# Designing an Antibody Fv Against a Lysine-Rich Protein Surface

## The target and its site

The target was the protein component of ribonuclease P from Candidatus Hepatoplasma crinochetorum, a small basic protein that assists the enzyme's RNA in maturing transfer RNA.

Target sequence: MKKIYSLKNKQLFQKVLSEGKKWYSEYFSIFYLPNDETKIGISIPKKHGDAVFRNKQKRQIKNIIGNFQNLNLIKKNFIIIVKKPFYDLSFEKKEQIIINLLNKFI

The binder was an antibody Fv with two chains, VH and VL, each numbered sequentially from its own first residue.

Starting design: VH: EVQLVESGGGLVQPGGSLRLSCAASGFDIDDYAMHWVRQAPGKGLEWVASIYVDVDLTSYADSVKGRFTISADTSKNTAYLQMNSLRAEDTAVYYCARVIVSDDPEGSRGVFAYWGQGTLVTVSS VL: DIQMTQSPSSLSASVGDRVTITCRASQSIGNGLAWYQQKPGKAPKLLIYSASTLQSGVPSRFSGSRSGTDFTLTISSLQPEDFATYYCQQADKYPLTFGQGTKVEIK

Structure prediction before any mutation:
């Protein structure tokens, strides 16, 4: 995922969580606010595993998002919080789920 | 099978305290936002509080801010509502609820498909 | 805060009647509306979410529709088990808010 699409600001992250619209899906909890640009934050809760596990899962998700066409059309500050059932899926299934997720916001 | 079981209701004097529990089974509580919704006798439904443990997100209705605290113990798969400085208007059946999951971003934000049976809190002299 | 104005507050109808309950949001909520049924002494039961999507296991005689900020629950042919109080709820913005309820009594 290109760094221009990363949500990096902690204050903005907290604003999106507290003030954003919320969507609860099978594999993710999604928080978002409108924005002129696309910014995406990925949260792997600390309880789900150690730092090695969490960083591996986060990199996998970033790689899938990085291959997504038209990411710039989302135009939201967008936070993806990963649920435990996601981790046991095959890579192909994870890819399909994330692509379907992103397509709902174009 | 998703189940929610509330407990801890009872009779308490004004100014008193009470702690409600919501024991969950069939899902991991830390993967979902958990909510408390109350209903005064003969009245409608009022959202009270929510918690999403994994991001330390809590929110409260204005009527309970500063008096109620929502929390969770993920090792027991249980959410709690600590109620302090109780008032007569806090008298209600308190329900624990979990949101629906949905493919529609607009429709799933705070819709409750799963409810406990409720626990009655009576605040009376 | 988003106020939900529900009407009527009560109604009486016969088995087989078409029943319509309305709910109006004080501001736009998109499709972020749910309908619940509650019987005495029981927790609410979800009927409809996303304004018009029927929850699994709910009879097809229940339907929901939206026109702008006006929402309608319709029971196409009222059955004896449909005696209950019905609530709308907006699910778009915190604080989450409910209509005051509509009590349906069967004649």
């Amino acid at each position: 995922m290109k760094k221009i699409y990363s949500l990096k600001n902690k204050q903005l992250f907290q604003k999106v969580l507290s003030e954003g619209k919320k969507w609860y899906s099978e594999y993710f909890s999604i928080f978002y606010l409108p924005n002129d640009e696309t910014k995406i934050g990925i949260s792997i809760p600390k309880k789900h595993g150690d730092a090695v596990f969490r960083n591996k899962q986060k990199r996998q998700i970033k790689n899938i998002i990085g291959n997504f066409q038209n990411l710039n059309l989302i135009k939201k500050n967008f936070i993806i919080i990963v649920k435990k059932p996601f981790y046991d899926l095959s890579f192909e299934k994870k890819e399909q789920i994330i692509i379907n997720l992103l397509n709902k916001f174009i | 099978e998703v189940q929610l079981v509330e407990s801890g209701g009872g009779l308490v004097q004004p100014g008193g305290s009470l702690r409600l529990s919501c024991a969950a089974s069939g899902f991991d509580i830390d993967d979902y936002a958990m909510h408390w919704v109350r209903q005064a006798p003969g009245k409608g439904l009022e959202w009270v509080a929510s918690i999403y443990v994994d991001v330390d997100l809590t929110s409260y209705a204005d009527s309970v801010k500063g008096r109620f605290t929502i929390s969770a113990d993920t090792s027991k798969n249980t959410a709690y509502l600590q109620m302090n400085s109780l008032r007569a208007e806090d008298t209600a059946v308190y329900y624990c609820a979990r949101v629906i999951v949905s493919d529609d971003p607009e429709g799933s934000r705070g819709v409750f498909a799963y409810w406990g049976q409720g626990t009655l809190v009576t605040v009376s002299s | 805060d988003i106020q939900m104005t529900q009407s009527p507050s009560s109604l009486s109808a016969s088995v087989g009647d078409r029943v319509t309950i309305t709910c109006r949001a004080s501001q736009s909520i998109g499709n972020g509306l749910a309908w619940y049924q509650q019987k005495p002494g029981k927790a609410p039961k979800l009927l409809i979410y996303s304004a018009s999507t029927l929850q699994s296991g709910v009879p097809s005689r229940f339907s929901g529709s939206r026109s702008g900020t006006d929402f309608t629950l319709t029971i196409s042919s009222l059955q004896p088990e449909d005696f209950a109080t019905y609530y709308c709820q907006q699910a778009d913005k915190y604080p989450l808010t409910f209509g005051q309820g509509t009590k349906v009594e069967i004649k």

All structures and outcomes here were computed, and no experiment has checked them.

The site centered on a target strand running through Lys21, Lys22, Trp23 and Tyr24. Beside it lay a greasy patch of Leu17, Phe31 and Ile81, and around it the lysines 47, 83, 84 and 104. In the starting model, VH Tyr52 packed on target Tyr24, Ser29, Phe31 and Ile81, VH Val99 and Val101 covered Tyr24, and VH Pro105 sat against Trp23, Lys104 and Phe105. VH Asp28 and Asp30 formed salt bridges with Lys84, and VL Asp92 formed one with Lys21.

## CDR-H1 and CDR-H3 along the strand

Trial 1 combined two VH edits, Tyr32Val in CDR-H1 and Arg109Ser in CDR-H3. With them, the binder may well bind the target more avidly; the predicted gain was plain, and the pair entered the template. Tyr32 had only grazed target Lys83, and Val32 made equally light contact there and with Tyr24. Arg109 had packed on Lys21 and Lys22, with its positive charge close to that of Lys21, whereas Ser109 kept only Lys22. Relief of that repulsion probably helped, although the edits were not separated and the salt bridges to Lys84 disappeared.

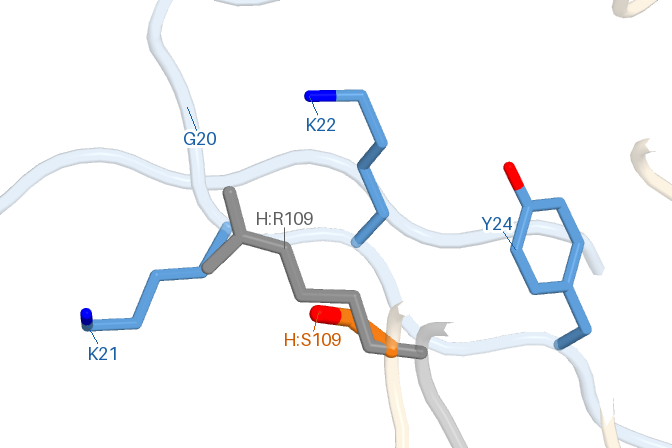
Close-up of VH Arg109Ser, with the old side chain gray, the new one orange, and target residues Gly20, Lys21, Lys22 and Tyr24 blue. Dashes in these pictures mark polar contacts in a single prediction; the discussion ignores those that don't recur across predictions.

Trial 2 paired VH Asp30Ser in CDR-H1 with VH Ser102Glu in CDR-H3. The model said the pair weakened the interface, so the template stayed. Asp30 had by now formed a salt bridge with target Lys47, which Ser30 replaced with a hydrogen bond. At 102, the backbone hydrogen bonds to Trp23 and Tyr24 survived, and Glu102 added another to Trp23. Losing a charge pair may have cost something, but the trial could not say which edit did the harm.

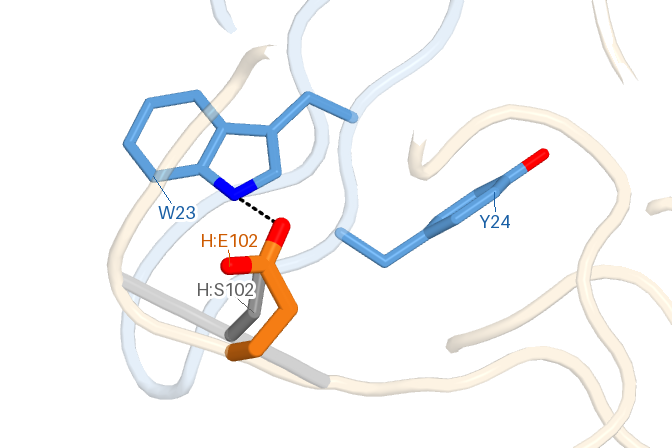
Close-up of VH Ser102Glu beside target Trp23 and Tyr24.

Trial 3 made one edit, VH Val101Pro in CDR-H3. It was likely a setback, and a large one by prediction, so the template was kept. Val101 had packed on target Tyr24 and Ser25; Pro101 only brushed Tyr24, and VH Tyr52 lost its hydrogen bond to Ser29. Proline is rigid, so it may have disturbed the loop as well as removing contact.

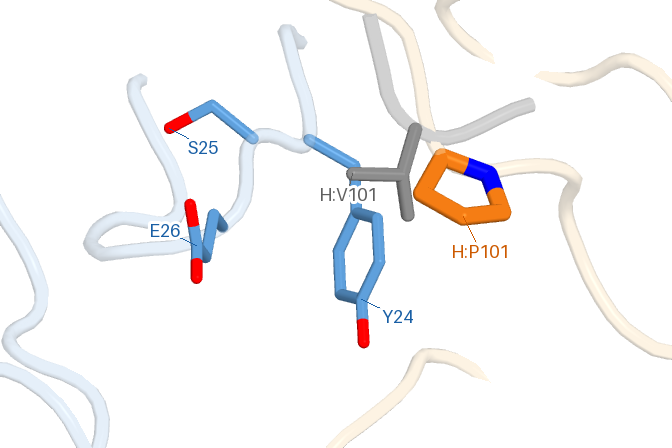
Close-up of VH Val101Pro with target Tyr24, Ser25 and Glu26.

## CDR-H2 over the greasy patch

Trial 4 joined VH Tyr52Leu in CDR-H2 to VH Val101Leu in CDR-H3. This variant was predicted to associate with the target less readily than the template, which therefore stood. Tyr52 had packed on target Tyr24, Ser29 and Phe31 and hydrogen-bonded to Ser29; Leu52 kept the two aromatic contacts but lost Ser29. Leu101 held the same neighbors as Val101. Salt bridges from VH Asp28 and Asp30 to Lys84 returned without rescuing the design. The lost polar contact is a possible reason, but the edits were not tested apart.

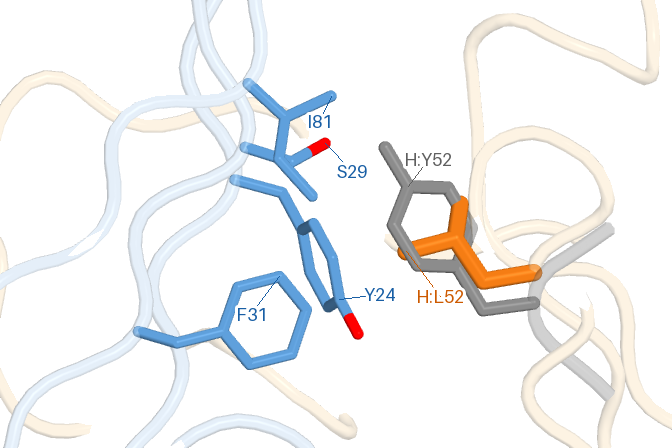
Close-up of VH Tyr52Leu with target Tyr24, Ser29, Phe31 and Ile81.

Trial 5 returned to position 52 alone, with VH Tyr52Ser. The predicted call was no real change in binding, and the template was retained. Ser52 gave up the broad aromatic packing for a single hydrogen bond to target Tyr24. Nearby, VH Asp54 lost its salt bridge with Lys47 but hydrogen-bonded to Ser29, and VH Ser102 gained a hydrogen bond to Trp23. These new polar contacts may have offset the lost packing. The result also warns against blaming Trial 4 on the missing tyrosine alone.

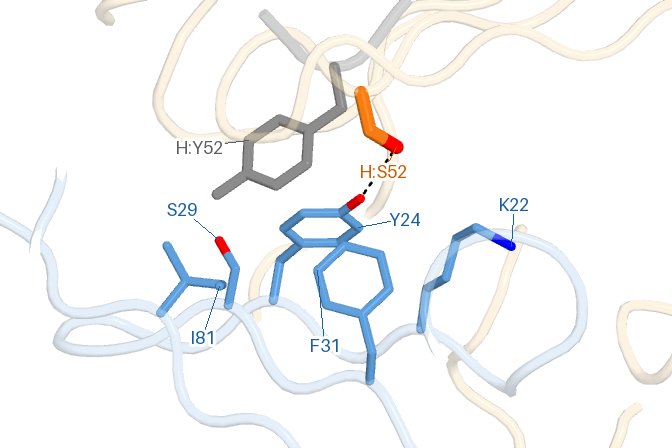
Close-up of VH Tyr52Ser with target Lys22, Tyr24, Ser29, Phe31 and Ile81.

## CDR-L3 at the lysine edge

Trial 6 moved to the light chain, with VL Asp92Glu and VL Tyr94Ser. Carrying both, the binder may well bind the target just as before, and the template did not change. Glu92 kept the salt bridge with target Lys21 and packed on it too, as its longer side chain would allow. Tyr94 had packed on Lys22, while Ser94 held no lasting contact. That tyrosine contact therefore seemed to matter little, at least alongside Glu92.

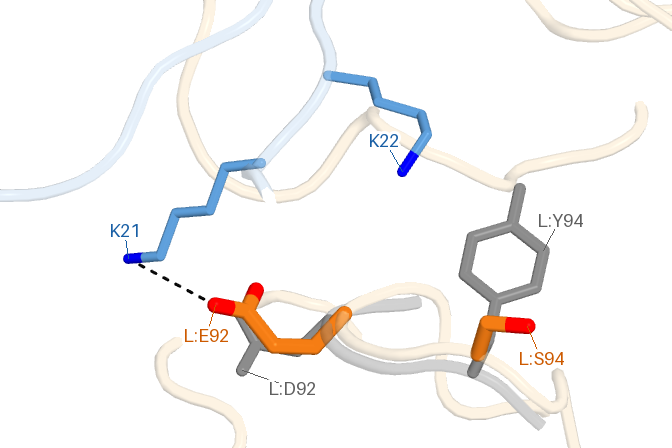
Close-up of VL Asp92Glu and VL Tyr94Ser with target Lys21 and Lys22.

## CDR-H2 and the tip of CDR-H3

Trial 7 coupled VH Asp54Glu in CDR-H2 with VH Asp104Ser in CDR-H3. The model said the pair strengthened the interface, by a plain margin, and both edits joined the template. Glu54 preserved the salt bridge with target Lys47 and the packing on Pro45. Asp104 had merely skimmed Trp23, whereas the backbone of Ser104 hydrogen-bonded to it. VH Ser102 also gained a hydrogen bond to Trp23, and VH Pro105 reached Tyr32. The extra contacts clustered around CDR-H3, but the trial did not show how much either edit contributed.

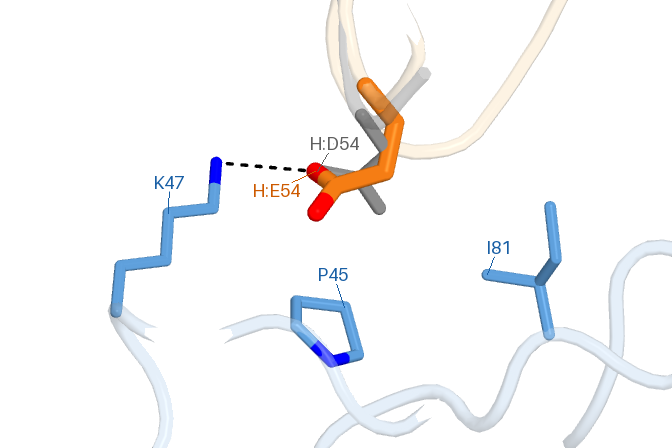
Close-up of VH Asp54Glu with target Pro45, Lys47 and Ile81.

Trial 8 changed two neighbors in CDR-H3, VH Ser104Leu and VH Pro105Ile. Together they were likely a setback, and the template remained in place. Ile105 packed on the same target residues as Pro105: Trp23, Tyr32, Lys104 and Phe105. Leu104, however, lost the backbone hydrogen bond to Trp23, and the one from VH Ser102 went too. Those losses are the likeliest reason, though the edits were never separated.

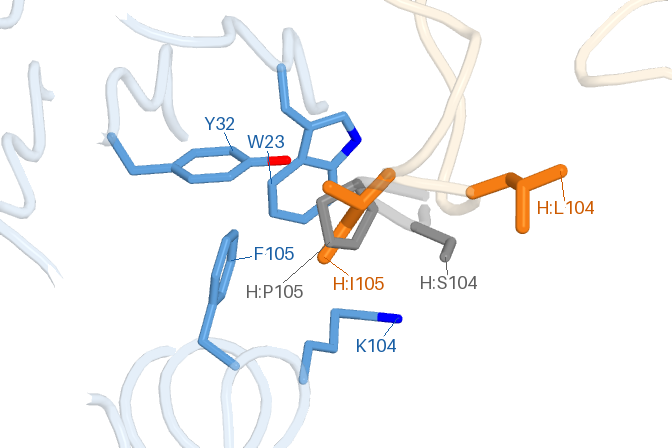
Close-up of VH Ser104Leu and VH Pro105Ile with target Trp23, Tyr32, Lys104 and Phe105.

## CDR-H1 and CDR-H3 around Tyr24

Trial 9 put the starting residue back at one position and introduced a charge at another, with VH Val32Tyr and VH Val99Asp. The variant was predicted to associate less readily than the template, which was kept. Tyr32 touched target Lys83 lightly, where Val32 had touched Tyr24. Asp99 still packed on Tyr24. Elsewhere, VH Tyr52 came away from Tyr24, and VH Leu57 from Leu17 and Ser18. The bulkier Tyr32 may have upset this packing, but this trial alone could not separate the two edits.

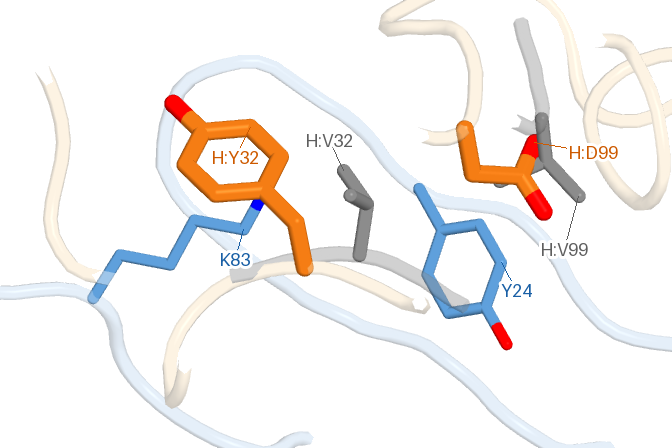
Close-up of VH Val32Tyr and VH Val99Asp with target Tyr24 and Lys83.

Trial 10 lengthened two acids, with VH Asp30Glu in CDR-H1 and VH Asp103Glu in CDR-H3. The predicted call was that they did nothing to binding, and the template held. Glu30 kept the salt bridge with target Lys47, and residue 103 kept its backbone hydrogen bond to Lys104. Unchanged contacts fit an unchanged result.

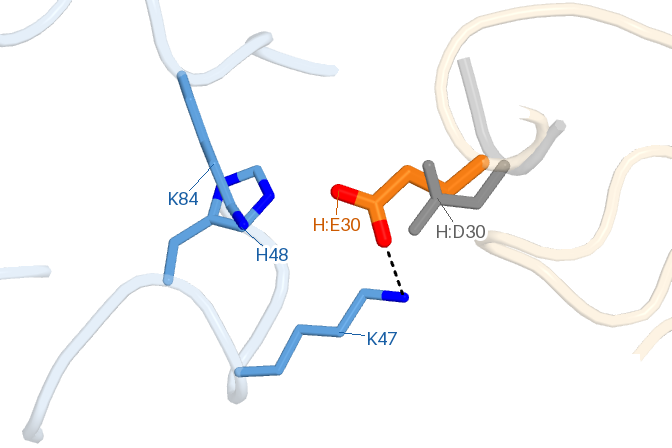
Close-up of VH Asp30Glu with target Lys47, His48 and Lys84.

Trial 11 tested VH Ala33Glu in CDR-H1. The binder may well bind the target just as before, so the template was not replaced. Ala33 had packed on target Tyr24; Glu33 did the same and added a salt bridge with Lys22. The contacts do not explain why that brought no gain, though burying a charge can cost as much as the new pair returns.

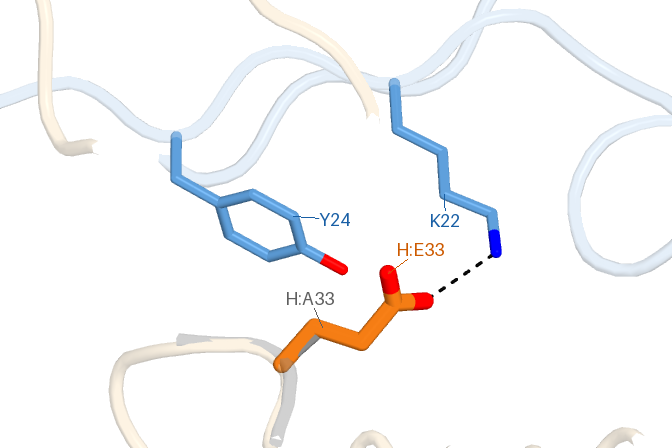
Close-up of VH Ala33Glu with target Lys22 and Tyr24.

Trial 12 revisited CDR-H3 with VH Val101Met. The model said this edit left the interface intact, and the template carried on. Met101 packed on target Tyr24 but let go of Ser25, while VH Val32 settled on Tyr24 and VH Leu57 on Phe31. Another flexible, greasy side chain seemed able to fill this place.

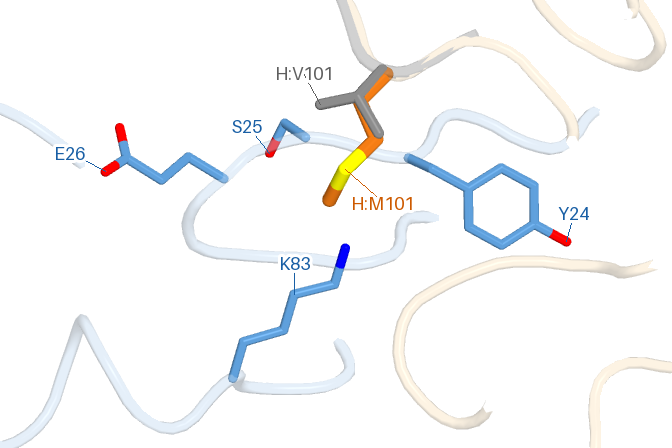
Close-up of VH Val101Met with target Tyr24, Ser25, Glu26 and Lys83.

Trial 13 combined VH Asp30Ser in CDR-H1 with VH Ser108Arg in CDR-H3. The pair was likely a wash, and the template stayed. Ser30 again exchanged the salt bridge with target Lys47 for a hydrogen bond. Ser108 had lightly touched Lys22 and Trp23, and Arg108 settled on nothing. Since Ser30 was tolerated here, Ser102Glu becomes the likelier culprit in Trial 2, though not a proven one.

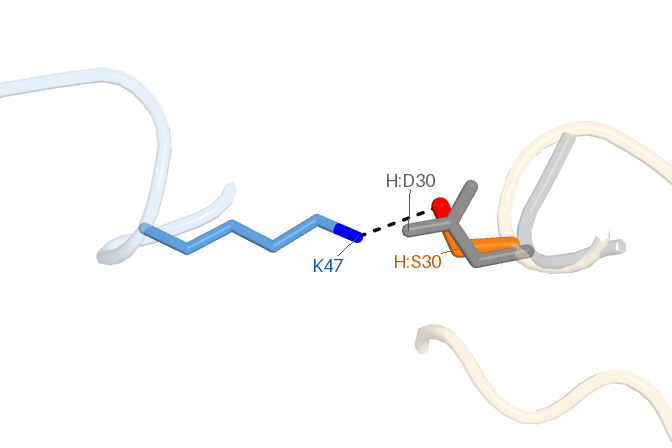
Close-up of VH Asp30Ser with target Lys47.

Trial 14 removed a charge from CDR-H3 with VH Asp103Val. The variant was predicted to associate as readily as the template, which was left alone. The hydrogen bond to target Lys104 came from the backbone of residue 103, and it persisted with valine. The side chain's charge was apparently dispensable.

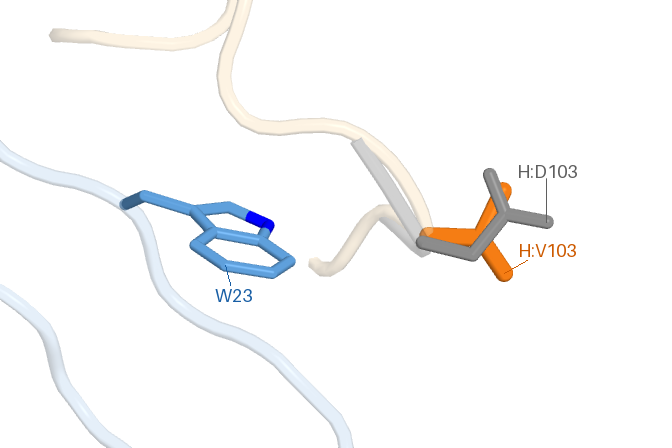
Close-up of VH Asp103Val with target Trp23.

Trial 15 took VH Val99Asp by itself. The predicted call was enhanced binding, by a plain margin, and the edit entered the template. Asp99 packed on target Tyr24 as Val99 had. Around it, VH Val32 packed on Tyr24, Ser108 on Trp23 and Ser109 on Lys22, while Ser102 lost a hydrogen bond to Trp23 and Pro105 left Tyr32. The direct contact does not explain the gain; an acid near so many lysines may simply be favorable. Trial 9 differed only in having Tyr32, which suggests that the tyrosine was the burden there.

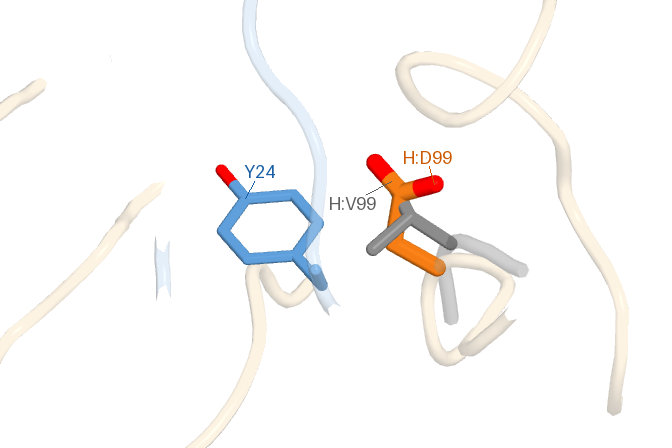
Close-up of VH Val99Asp with target Tyr24.

## The finished interface

The best design overall was the template after Trial 15, carrying VH Tyr32Val, Asp54Glu, Val99Asp, Asp104Ser and Arg109Ser. It was predicted to bind far better than the starting design.

Final design: VH: EVQLVESGGGLVQPGGSLRLSCAASGFDIDDVAMHWVRQAPGKGLEWVASIYVEVDLTSYADSVKGRFTISADTSKNTAYLQMNSLRAEDTAVYYCARDIVSDSPEGSSGVFAYWGQGTLVTVSS VL: DIQMTQSPSSLSASVGDRVTITCRASQSIGNGLAWYQQKPGKAPKLLIYSASTLQSGVPSRFSGSRSGTDFTLTISSLQPEDFATYYCQQADKYPLTFGQGTKVEIK

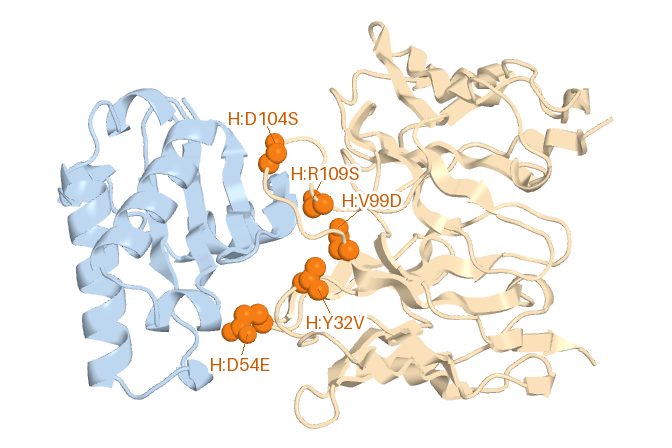
The whole final complex, with the target pale blue, the binder pale orange, and the side chains that differ from the start shown as orange spheres.

## What this target wants from a binder

The predictions favor a binder that surrounds target Tyr24 closely. At VH 101 they favor a flexible greasy side chain: valine and methionine served equally, proline was strongly disfavored, and leucine was tried only alongside Leu52. At VH 32 they favor compact valine over tyrosine, and at VH 99 aspartate over valine. VH 52 was more forgiving, since serine matched tyrosine.

The lysines call for acids in reach. VH Glu54 and Asp30 paired with Lys47, and VL Asp92 with Lys21. Glutamate also appeared acceptable at VH 30 and VL 92, and serine at VH 30 in one of its two pairings. An extra acid is no guaranteed gain, as VH Ala33Glu showed. Arginine beside Lys21 is best avoided, although the evidence from VH 109 came from a paired edit.

Along Trp23 and Lys104, the backbone of CDR-H3 did much of the work. The predictions favor keeping Ser102, Ser104 and Pro105 in VH, with the caution that their replacements were tested only in pairs. At VH 103 the side chain mattered little, provided the backbone kept its hydrogen bond.